Side-chain changes in a nanobody against an anti-sigma factor antagonist

The target is an anti-sigma factor antagonist from Desulfovibrionaceae, or possibly one domain of it. The site is a mostly helical surface where hydrophobic side chains lie among polar and charged ones.

Target sequence: MGAGWKMESSIDKALIKIIGEVDFTGTPELREEMHDFVKNTAGEVQVDLSELDYLDSSGLASLIELRRILSKEGRSVRIIAVTEQVDRLLNLTQVKSLFGVT

Starting nanobody: QVQLQESGGGLVQPGGSLRLSCAASGFTVRYSGMSWVRQAPGEGREWVSDITHNRGDTRYADSVKGRFTIARDNVKNTLYLLMDSLKSDDTAVYYCARYEVDVEEGTVNEYWGQGTQVTVSS

Modelled complex:
């Protein structure tokens, strides 16, 4: 049984797409993959969560951490799409503006 | 320190009503996004309702829409779930929850109460 999530990416677009379900058990590997990926990109990192059916606080913390790291380099992170569950989490935690979500 | 304490659960007949309370300390409910989540025996947690920071926008799961109302009392620092027209499918432990984000540290904390049991017997 593999992880409950997978990541697809595009260097040219500085794009990460996360698919499936992310909780505390999957977050350490996701964090590593995201950090390794963004080292090879430039400019704003775009994050597509349109197929992320579940995200908990640990997964959200990893995205906030990514934003913080990239901000030190003068880069930003933008979430370009979400599921309903992810939208509720972002709304409740009041972080939509951090990621350019309206 | 943040604490949440649910109360008001109990045994009711189908069609009955209950008001759940979530007494909060260590933060101000007026300035917090908060939610109600329930868990039936042997099942995962199911989101029920939430209320947003400041403006008080509310959302409801389709399964409870029109029957449940989320509200907060800023004077008592308490979140409520008013439940009407209860059905057997509403039987669950009901939790209130709050998230806390520290952008500078990159952390997200979840705070949950102990839960309150609602049982709707046929």
């Amino acid at each position: 049984m593999g992880a409950g999530w997978k990541m697809e990416s595009s260097i040219d677009k500085a794009l990460i797409k996360i698919i499936g379900e992310v909780d505390f058990t999957g977050t350490p590997e996701l964090r590593e993959e995201m950090h390794d990926f963004v080292k090879n990109t430039a400019g704003e990192v775009q994050v597509d969560l349109s197929e992320l059916d579940y995200l908990d606080s640990s997964g959200l913390a990893s995205l906030i951490e990514l934003r913080r790291i990239l901000s030190k380099e003068g880069r930003s992170v933008r979430i370009i799409a979400v599921t309903e569950q992810v939208d509720r989490l972002l709304n409740l935690t009041q972080v939509k503006s951090l990621f350019g979500v309206t | 320190q943040v604490q949440l304490q649910e109360s008001g659960g109990g045994l009711v007949q189908p069609g009955g009503s209950l008001r759940l309370s979530c007494a909060a300390s260590g933060f101000t409910v007026r300035y917090s996004g908060m939610s109600w989540v329930r868990q039936a025996p042997g099942e995962g947690r199911e989101w029920v309702s939430d209320i947003t920071h400041n403006r008080g926008d509310t959302r409801y799961a389709d399964s409870v829409k029109g029957r449940f109302t989320i509200a907060r009392d800023n004077v008592k620092n308490t979140l409520y779930l008013l439940m009407d027209s209860l059905k057997s499918d509403d039987t669950a432990v009901y939790y209130c929850a709050r998230y806390e984000v520290d952008v500078e540290e990159g952390t997200v904390n979840e705070y949950w109460g102990q839960g309150t049991q609602v049982t709707v017997s046929s």

Residues are numbered sequentially along each chain, not by an antibody scheme. Every structure and outcome here is a computed prediction, and no binding has been measured. Each round alters the current lead, which at first is the starting nanobody.

1. Arginine goes in place of both Tyr31 in CDR1 and Ile51 in CDR2, which graze the target's Gln94 and Leu92, respectively. The variant performs about as well as the current lead in silico and is set aside. Binder Thr52 gains contact with target Asn91, but both arginines stay at the margin, which may be why they matter little.

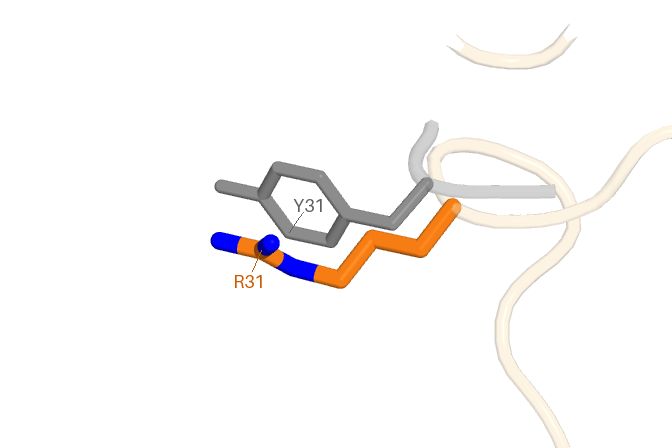
Arginine in place of Tyr31, with no target residue near enough to draw; close-ups show old side chains gray, new ones orange and target residues blue. In every panel, a dashed line is a polar contact in that particular model; the text goes by what most predictions agree on, which may be fewer bonds.

2. Tyrosine goes in place of Asp57 in CDR2, which has no steady target contact, and arginine in place of Glu110 in CDR3, which touches and hydrogen-bonds to target Ser57. The pair underperforms in silico. The nanobody cannot be placed reliably on the target; losing the Ser57 bond may contribute, but neither change is isolated.

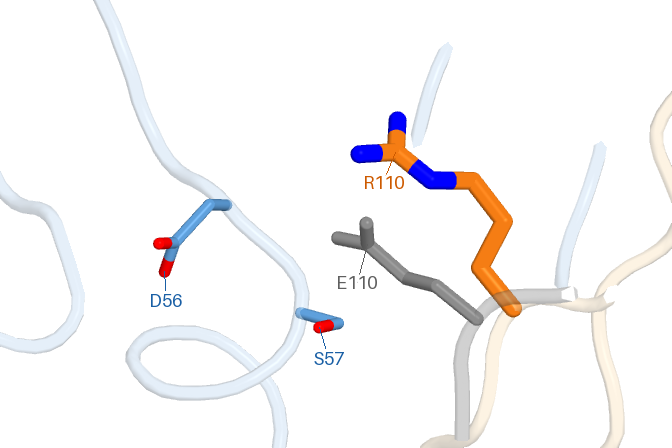
Arginine in place of Glu110, with target Asp56 and Ser57.

3. CDR3 takes valine in place of Tyr99, which rests on target Ser57, Leu89, Leu92 and Thr93, and serine in place of Val108, which meets target Ser57, Leu60 and Ala61. In silico, this underperforms the current lead. No dependable arrangement of the complex emerges, plausibly because the smaller side chains offer less nonpolar surface.

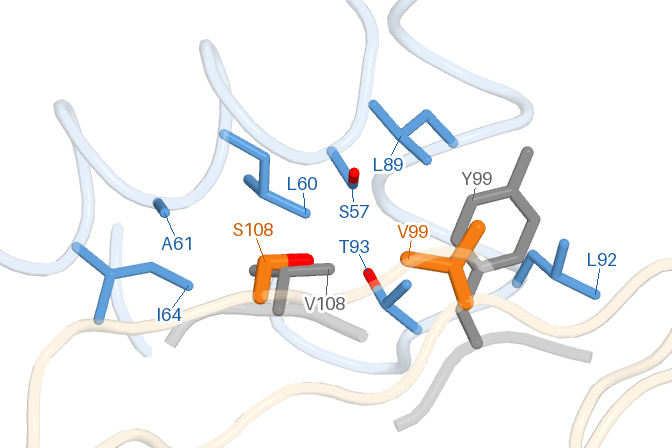
Valine in place of Tyr99 and serine in place of Val108, with target Ser57, Leu60, Ala61, Leu89, Leu92 and Thr93.

4. Valine goes in place of His53, a CDR2 residue that lies against target Gln94 and hydrogen-bonds to it. The result is roughly level in silico, so histidine stays. Valine keeps the contact without the hydrogen bond, suggesting that the bond adds little.

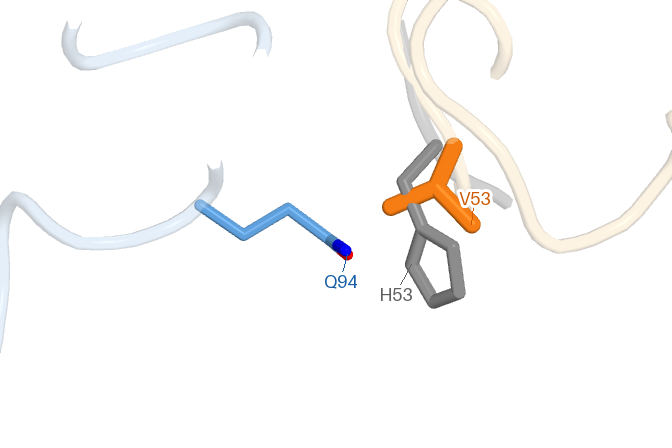
Valine in place of His53, with target Gln94.

5. CDR1 takes proline in place of Gly33, which only brushes target Leu92 and Gln94. The variant outperforms the current lead by a wide margin in silico and replaces it. Proline packs against both residues and binder Ser35 now meets Leu92, while binder His53 loses its hold on Gln94. The ring probably fills space that glycine leaves empty, and may also stiffen the loop.

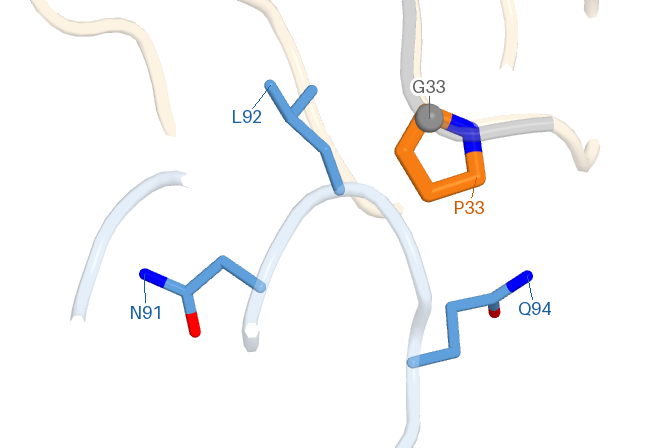
Proline in place of Gly33, with target Asn91, Leu92 and Gln94.

6. Lysine goes in place of Arg59 in CDR2, which forms a salt bridge with target Asp87. This change underperforms in silico. Lysine keeps the charge but hardly reaches target Asp87 or Asn91, so the bridge seems to depend on arginine's longer reach and broad guanidinium group.

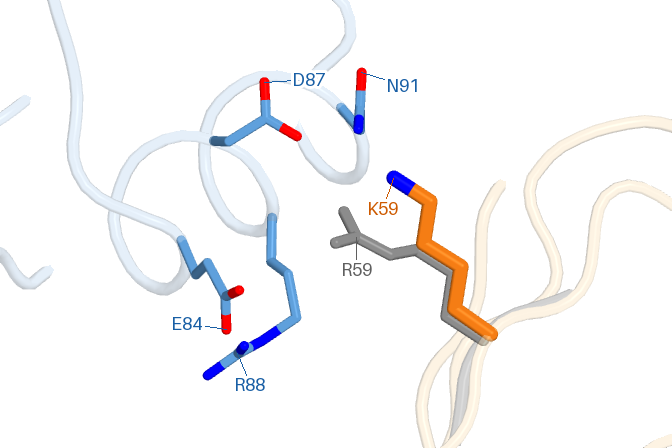
Lysine in place of Arg59, with target Glu84, Asp87, Arg88 and Asn91.

7. Leucine goes in place of Val108, the CDR3 residue seated on target Ser57, Leu60 and Ala61. It underperforms heavily in silico. Leucine keeps those partners and adds target Thr93, while binder Val101 reaches target Ile64. The contacts do not explain the loss, though the longer side chain may fit less comfortably.

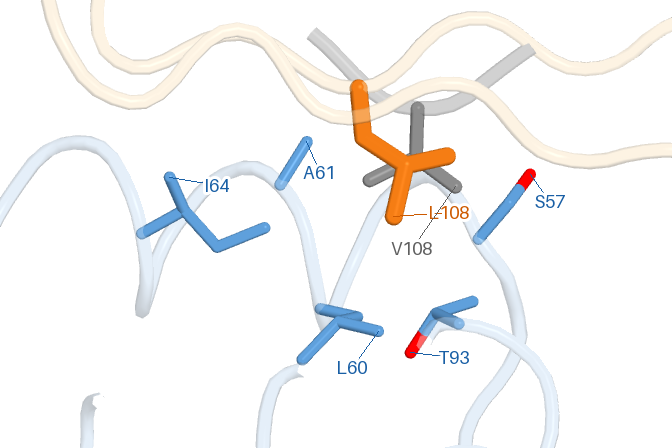
Leucine in place of Val108, with target Ser57, Leu60, Ala61, Ile64 and Thr93.

8. CDR3 takes histidine in place of Tyr99, now lying on target Leu89, Leu92 and Thr93, and aspartate in place of Glu104, which skims target Arg68. Together they greatly underperform in silico. Asp104 makes a backbone hydrogen bond to Arg68, while His99 keeps Leu92 and Thr93 but loses Leu89. A smaller, more polar ring may cover the leucines poorly, although either change could be responsible.

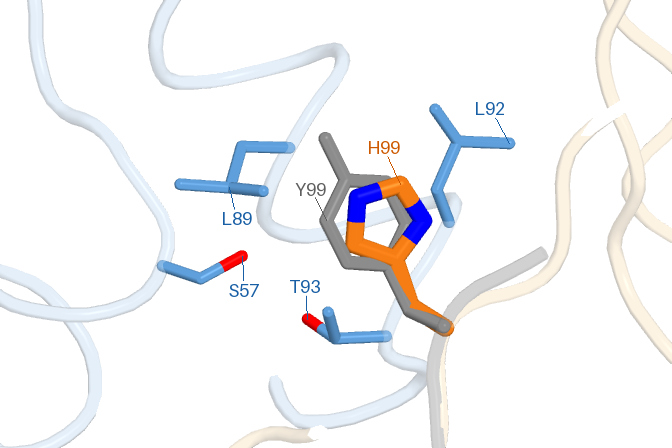
Histidine in place of Tyr99, with target Ser57, Leu89, Leu92 and Thr93.

9. Isoleucine goes in place of Val101 in CDR3, which contacts target Thr93 and Val95. The current lead far outperforms this variant in silico. Isoleucine retains both partners and adds target Ile64, and binder Arg59 settles against target Arg88. Nothing in these contacts accounts for the drop.

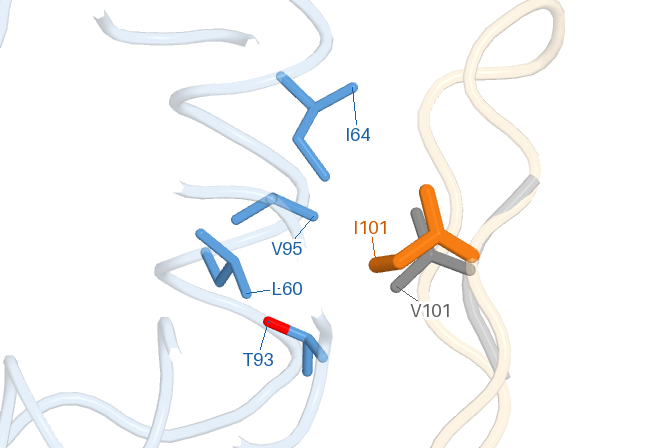
Isoleucine in place of Val101, with target Leu60, Ile64, Thr93 and Val95.

10. Tyrosine goes in place of Pro33, the CDR1 residue against target Leu92 and Gln94. In silico, the design underperforms severely. Its position on the target becomes uncertain, perhaps because the large aromatic ring does not fit where proline does.

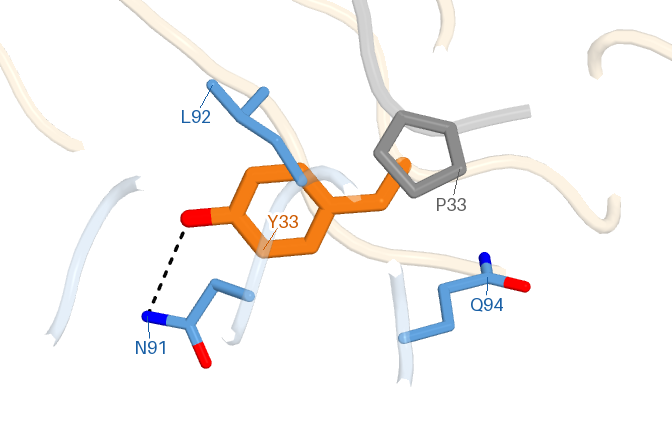
Tyrosine in place of Pro33, with target Asn91, Leu92 and Gln94.

11. Serine goes in place of Val108, this time alone, at the CDR3 contact with target Ser57, Leu60 and Ala61. The variant underperforms in silico. Serine keeps those neighbors, binder His53 regains its packing and hydrogen bond with target Gln94, and binder Glu110 bonds to the Ser57 backbone. However, binder Pro33, Ser35 and Tyr99 lose contact with target Gln94, Leu92 and Thr93, respectively. A hydroxyl probably suits this largely nonpolar patch less well than valine's methyl groups.

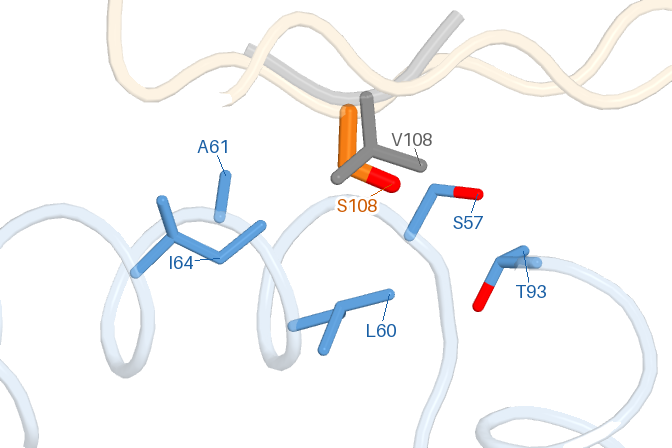
Serine in place of Val108, with target Ser57, Leu60, Ala61, Ile64 and Thr93.

12. CDR1 takes threonine in place of Pro33, which packs against target Leu92 and Gln94. This underperforms the current lead in silico. Threonine keeps both contacts, and it and binder His53 each hydrogen-bond to Gln94, but binder Ser35 leaves Leu92. Proline's shape or rigidity appears to be worth more than these bonds.

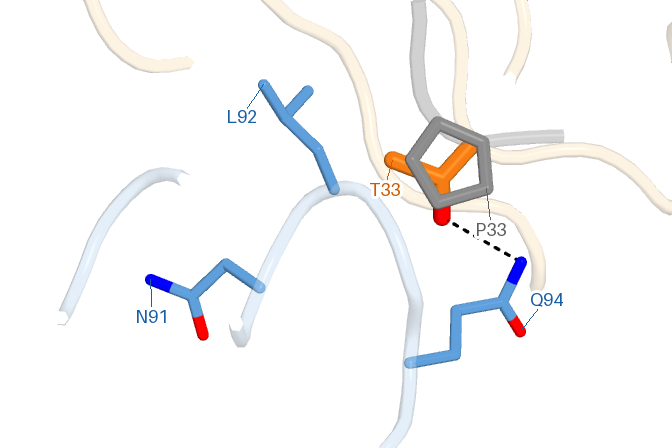
Threonine in place of Pro33, with target Asn91, Leu92 and Gln94.

13. CDR1 takes arginine in place of Tyr31, which grazes target Gln94, and methionine in place of Ser35, which touches target Leu92. The pair outperforms the current lead in silico, and both changes are carried forward. Arg31 remains peripheral, while Met35 lies against Leu92. Methionine's nonpolar chain is a plausible match for leucine, but it is not tested alone, so the credit belongs to the pair.

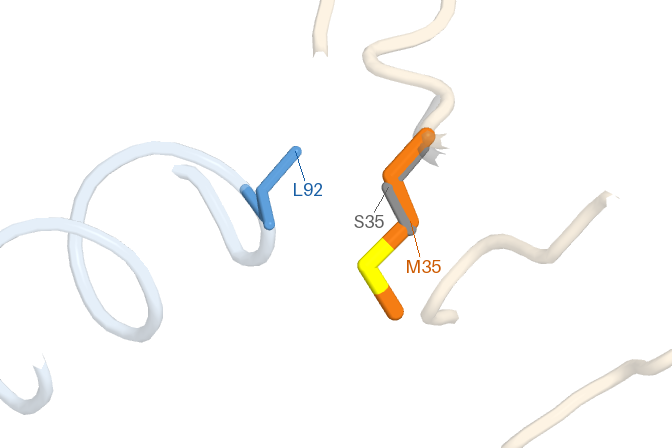
Methionine in place of Ser35, with target Leu92.

14. CDR3 takes alanine in place of Val108, which sits on target Ser57, Leu60 and Ala61, and leucine in place of Glu110, which touches and hydrogen-bonds to Ser57. The design underperforms by a large margin in silico. Ala108 keeps only Leu60 and Ala61, and Leu110 scarcely meets Ser57. Binder Pro33 also loses target Gln94, and binder Val101 loses target Val95. Releasing Ser57 may unsettle the wider interface.

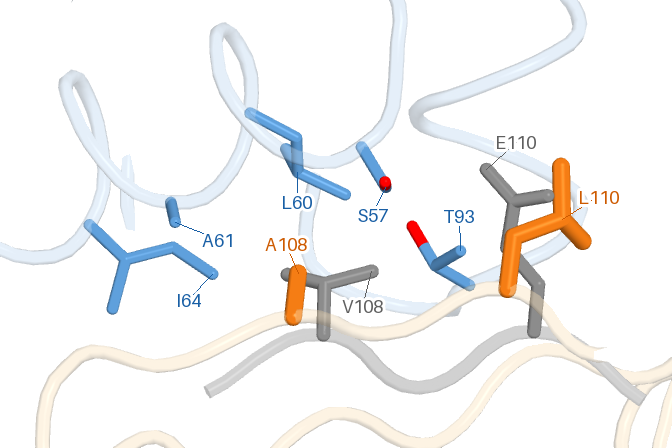
Alanine in place of Val108 and leucine in place of Glu110, with target Ser57, Leu60 and Ala61.

15. Aspartate goes in place of Val101, the CDR3 contact with target Thr93 and Val95. In silico, it underperforms sharply. Aspartate makes only glancing contact with either residue, and its charge is probably costly to bury beside a hydrophobic side chain.

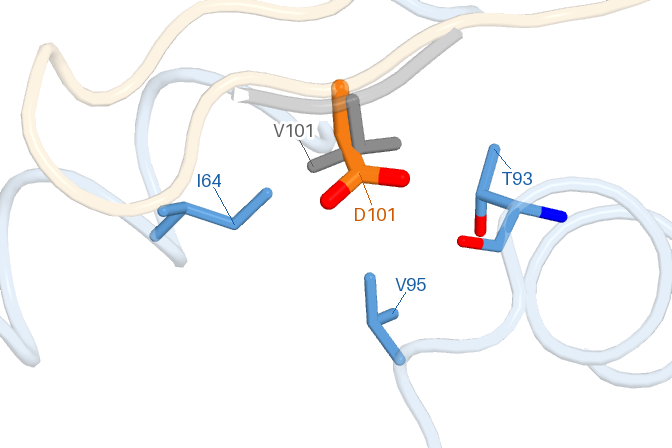
Aspartate in place of Val101, with target Ile64, Thr93 and Val95.

16. Histidine goes in place of Val101, again at the contact with target Thr93 and Val95. The current lead outperforms it in silico. Histidine keeps Val95 and trades Thr93 for target Ile64, while binder Val103 loses target Leu98. The ring may shift the loop, but bulk alone cannot explain this position, since isoleucine costs more.

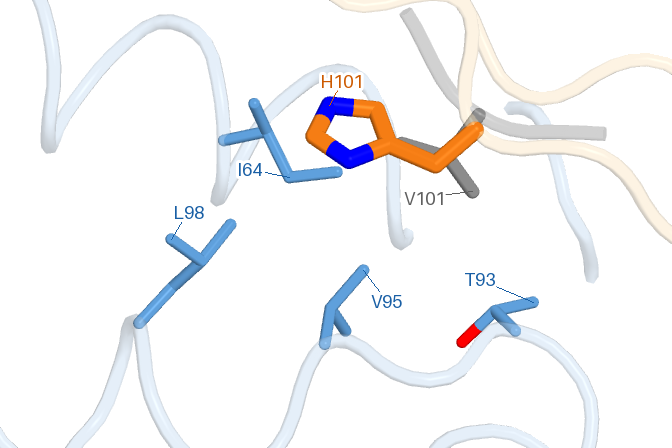
Histidine in place of Val101, with target Ile64, Thr93, Val95 and Leu98.

17. Tyrosine goes in place of Arg59 in CDR2, which pairs with target Asp87 and leans on target Arg88, and alanine in place of Val108 in CDR3, which meets target Ser57, Leu60 and Ala61. The combination greatly underperforms in silico. Tyr59 keeps only Arg88, Ala108 loses Leu60, and binder Pro33 leaves target Gln94. In the framework, Arg45 gains a salt bridge to target Asp23 and contact with target Tyr54, and Trp47 meets target Glu84. These additions apparently cannot offset the lost bridge and packing, whose separate costs are unknown.

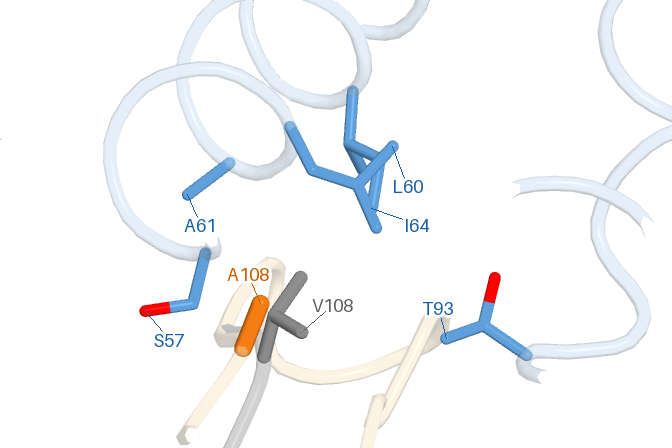
Alanine in place of Val108, with target Ser57, Leu60, Ala61, Ile64 and Thr93.

18. Valine goes in place of Thr52 in CDR2, which lightly touches target Asn91 and Leu92. The two designs are about even in silico, and threonine stays. Valine packs against Asn91, but exchanging similarly shaped side chains at the edge of the interface seems to matter little.

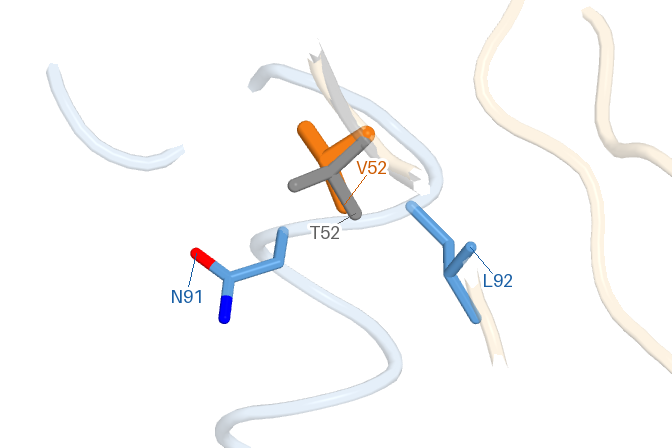
Valine in place of Thr52, with target Asn91 and Leu92.

19. CDR3 takes alanine in place of Gly106, which just brushes target Ala61, Ile64 and Arg68. This variant outperforms the current lead in silico and is kept. Alanine rests against target Ile64 and Glu65, where its methyl group probably fills a small gap along the helix.

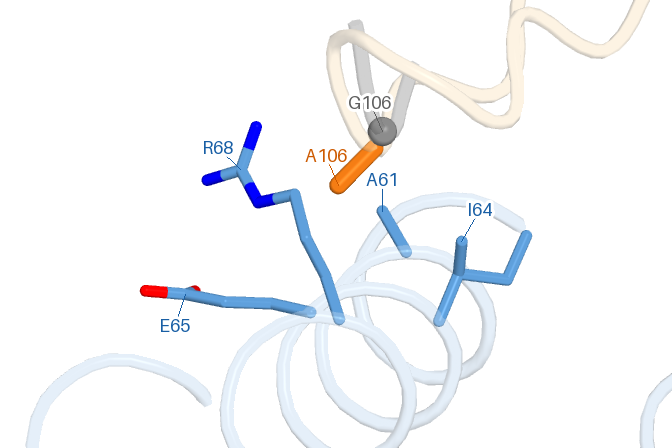
Alanine in place of Gly106, with target Ala61, Ile64, Glu65 and Arg68.

The best design overall comes from round 19. It differs from the start by carrying Arg31, Pro33, Met35 and Ala106, far outperforms it in silico, and has a confidently predicted interface.

Final nanobody: QVQLQESGGGLVQPGGSLRLSCAASGFTVRRSPMMWVRQAPGEGREWVSDITHNRGDTRYADSVKGRFTIARDNVKNTLYLLMDSLKSDDTAVYYCARYEVDVEEATVNEYWGQGTQVTVSS

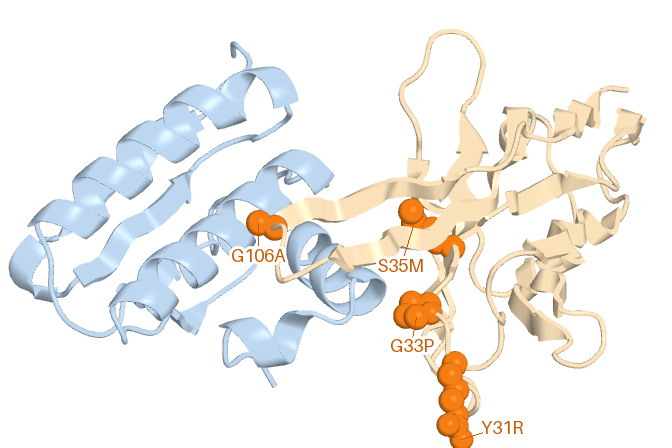
The whole final complex, with the target pale blue, the binder pale orange and side chains that differ from the start as orange spheres.

The predictions favor a binder that covers the target's Leu92 and the nearby helical surface with closely fitted, largely nonpolar side chains. Around Leu92, that means proline at binder position 33, tyrosine at 99 and methionine at 35, the last assessed only alongside Arg31. Along CDR3, they favor valine at 101 against target Thr93 and Val95, alanine at 106 against Ile64 and Glu65, and valine at 108 against Ser57, Leu60 and Ala61.

Among polar contacts, the predictions favor arginine at binder position 59 for the salt bridge to target Asp87 and, on evidence from paired changes only, glutamate at 110 for the hydrogen bond to target Ser57. Binder Trp47, Asp50, Val103 and the Glu104 backbone bond complete the modelled interface without being tested individually, while positions 52 and 53 tolerate valine. The predictions argue against lysine at 59, glycine, threonine or tyrosine at 33, and polar or charged replacements for the valines at 101 and 108. Even slightly larger hydrophobic side chains at those two positions are disfavored, despite the contacts they add.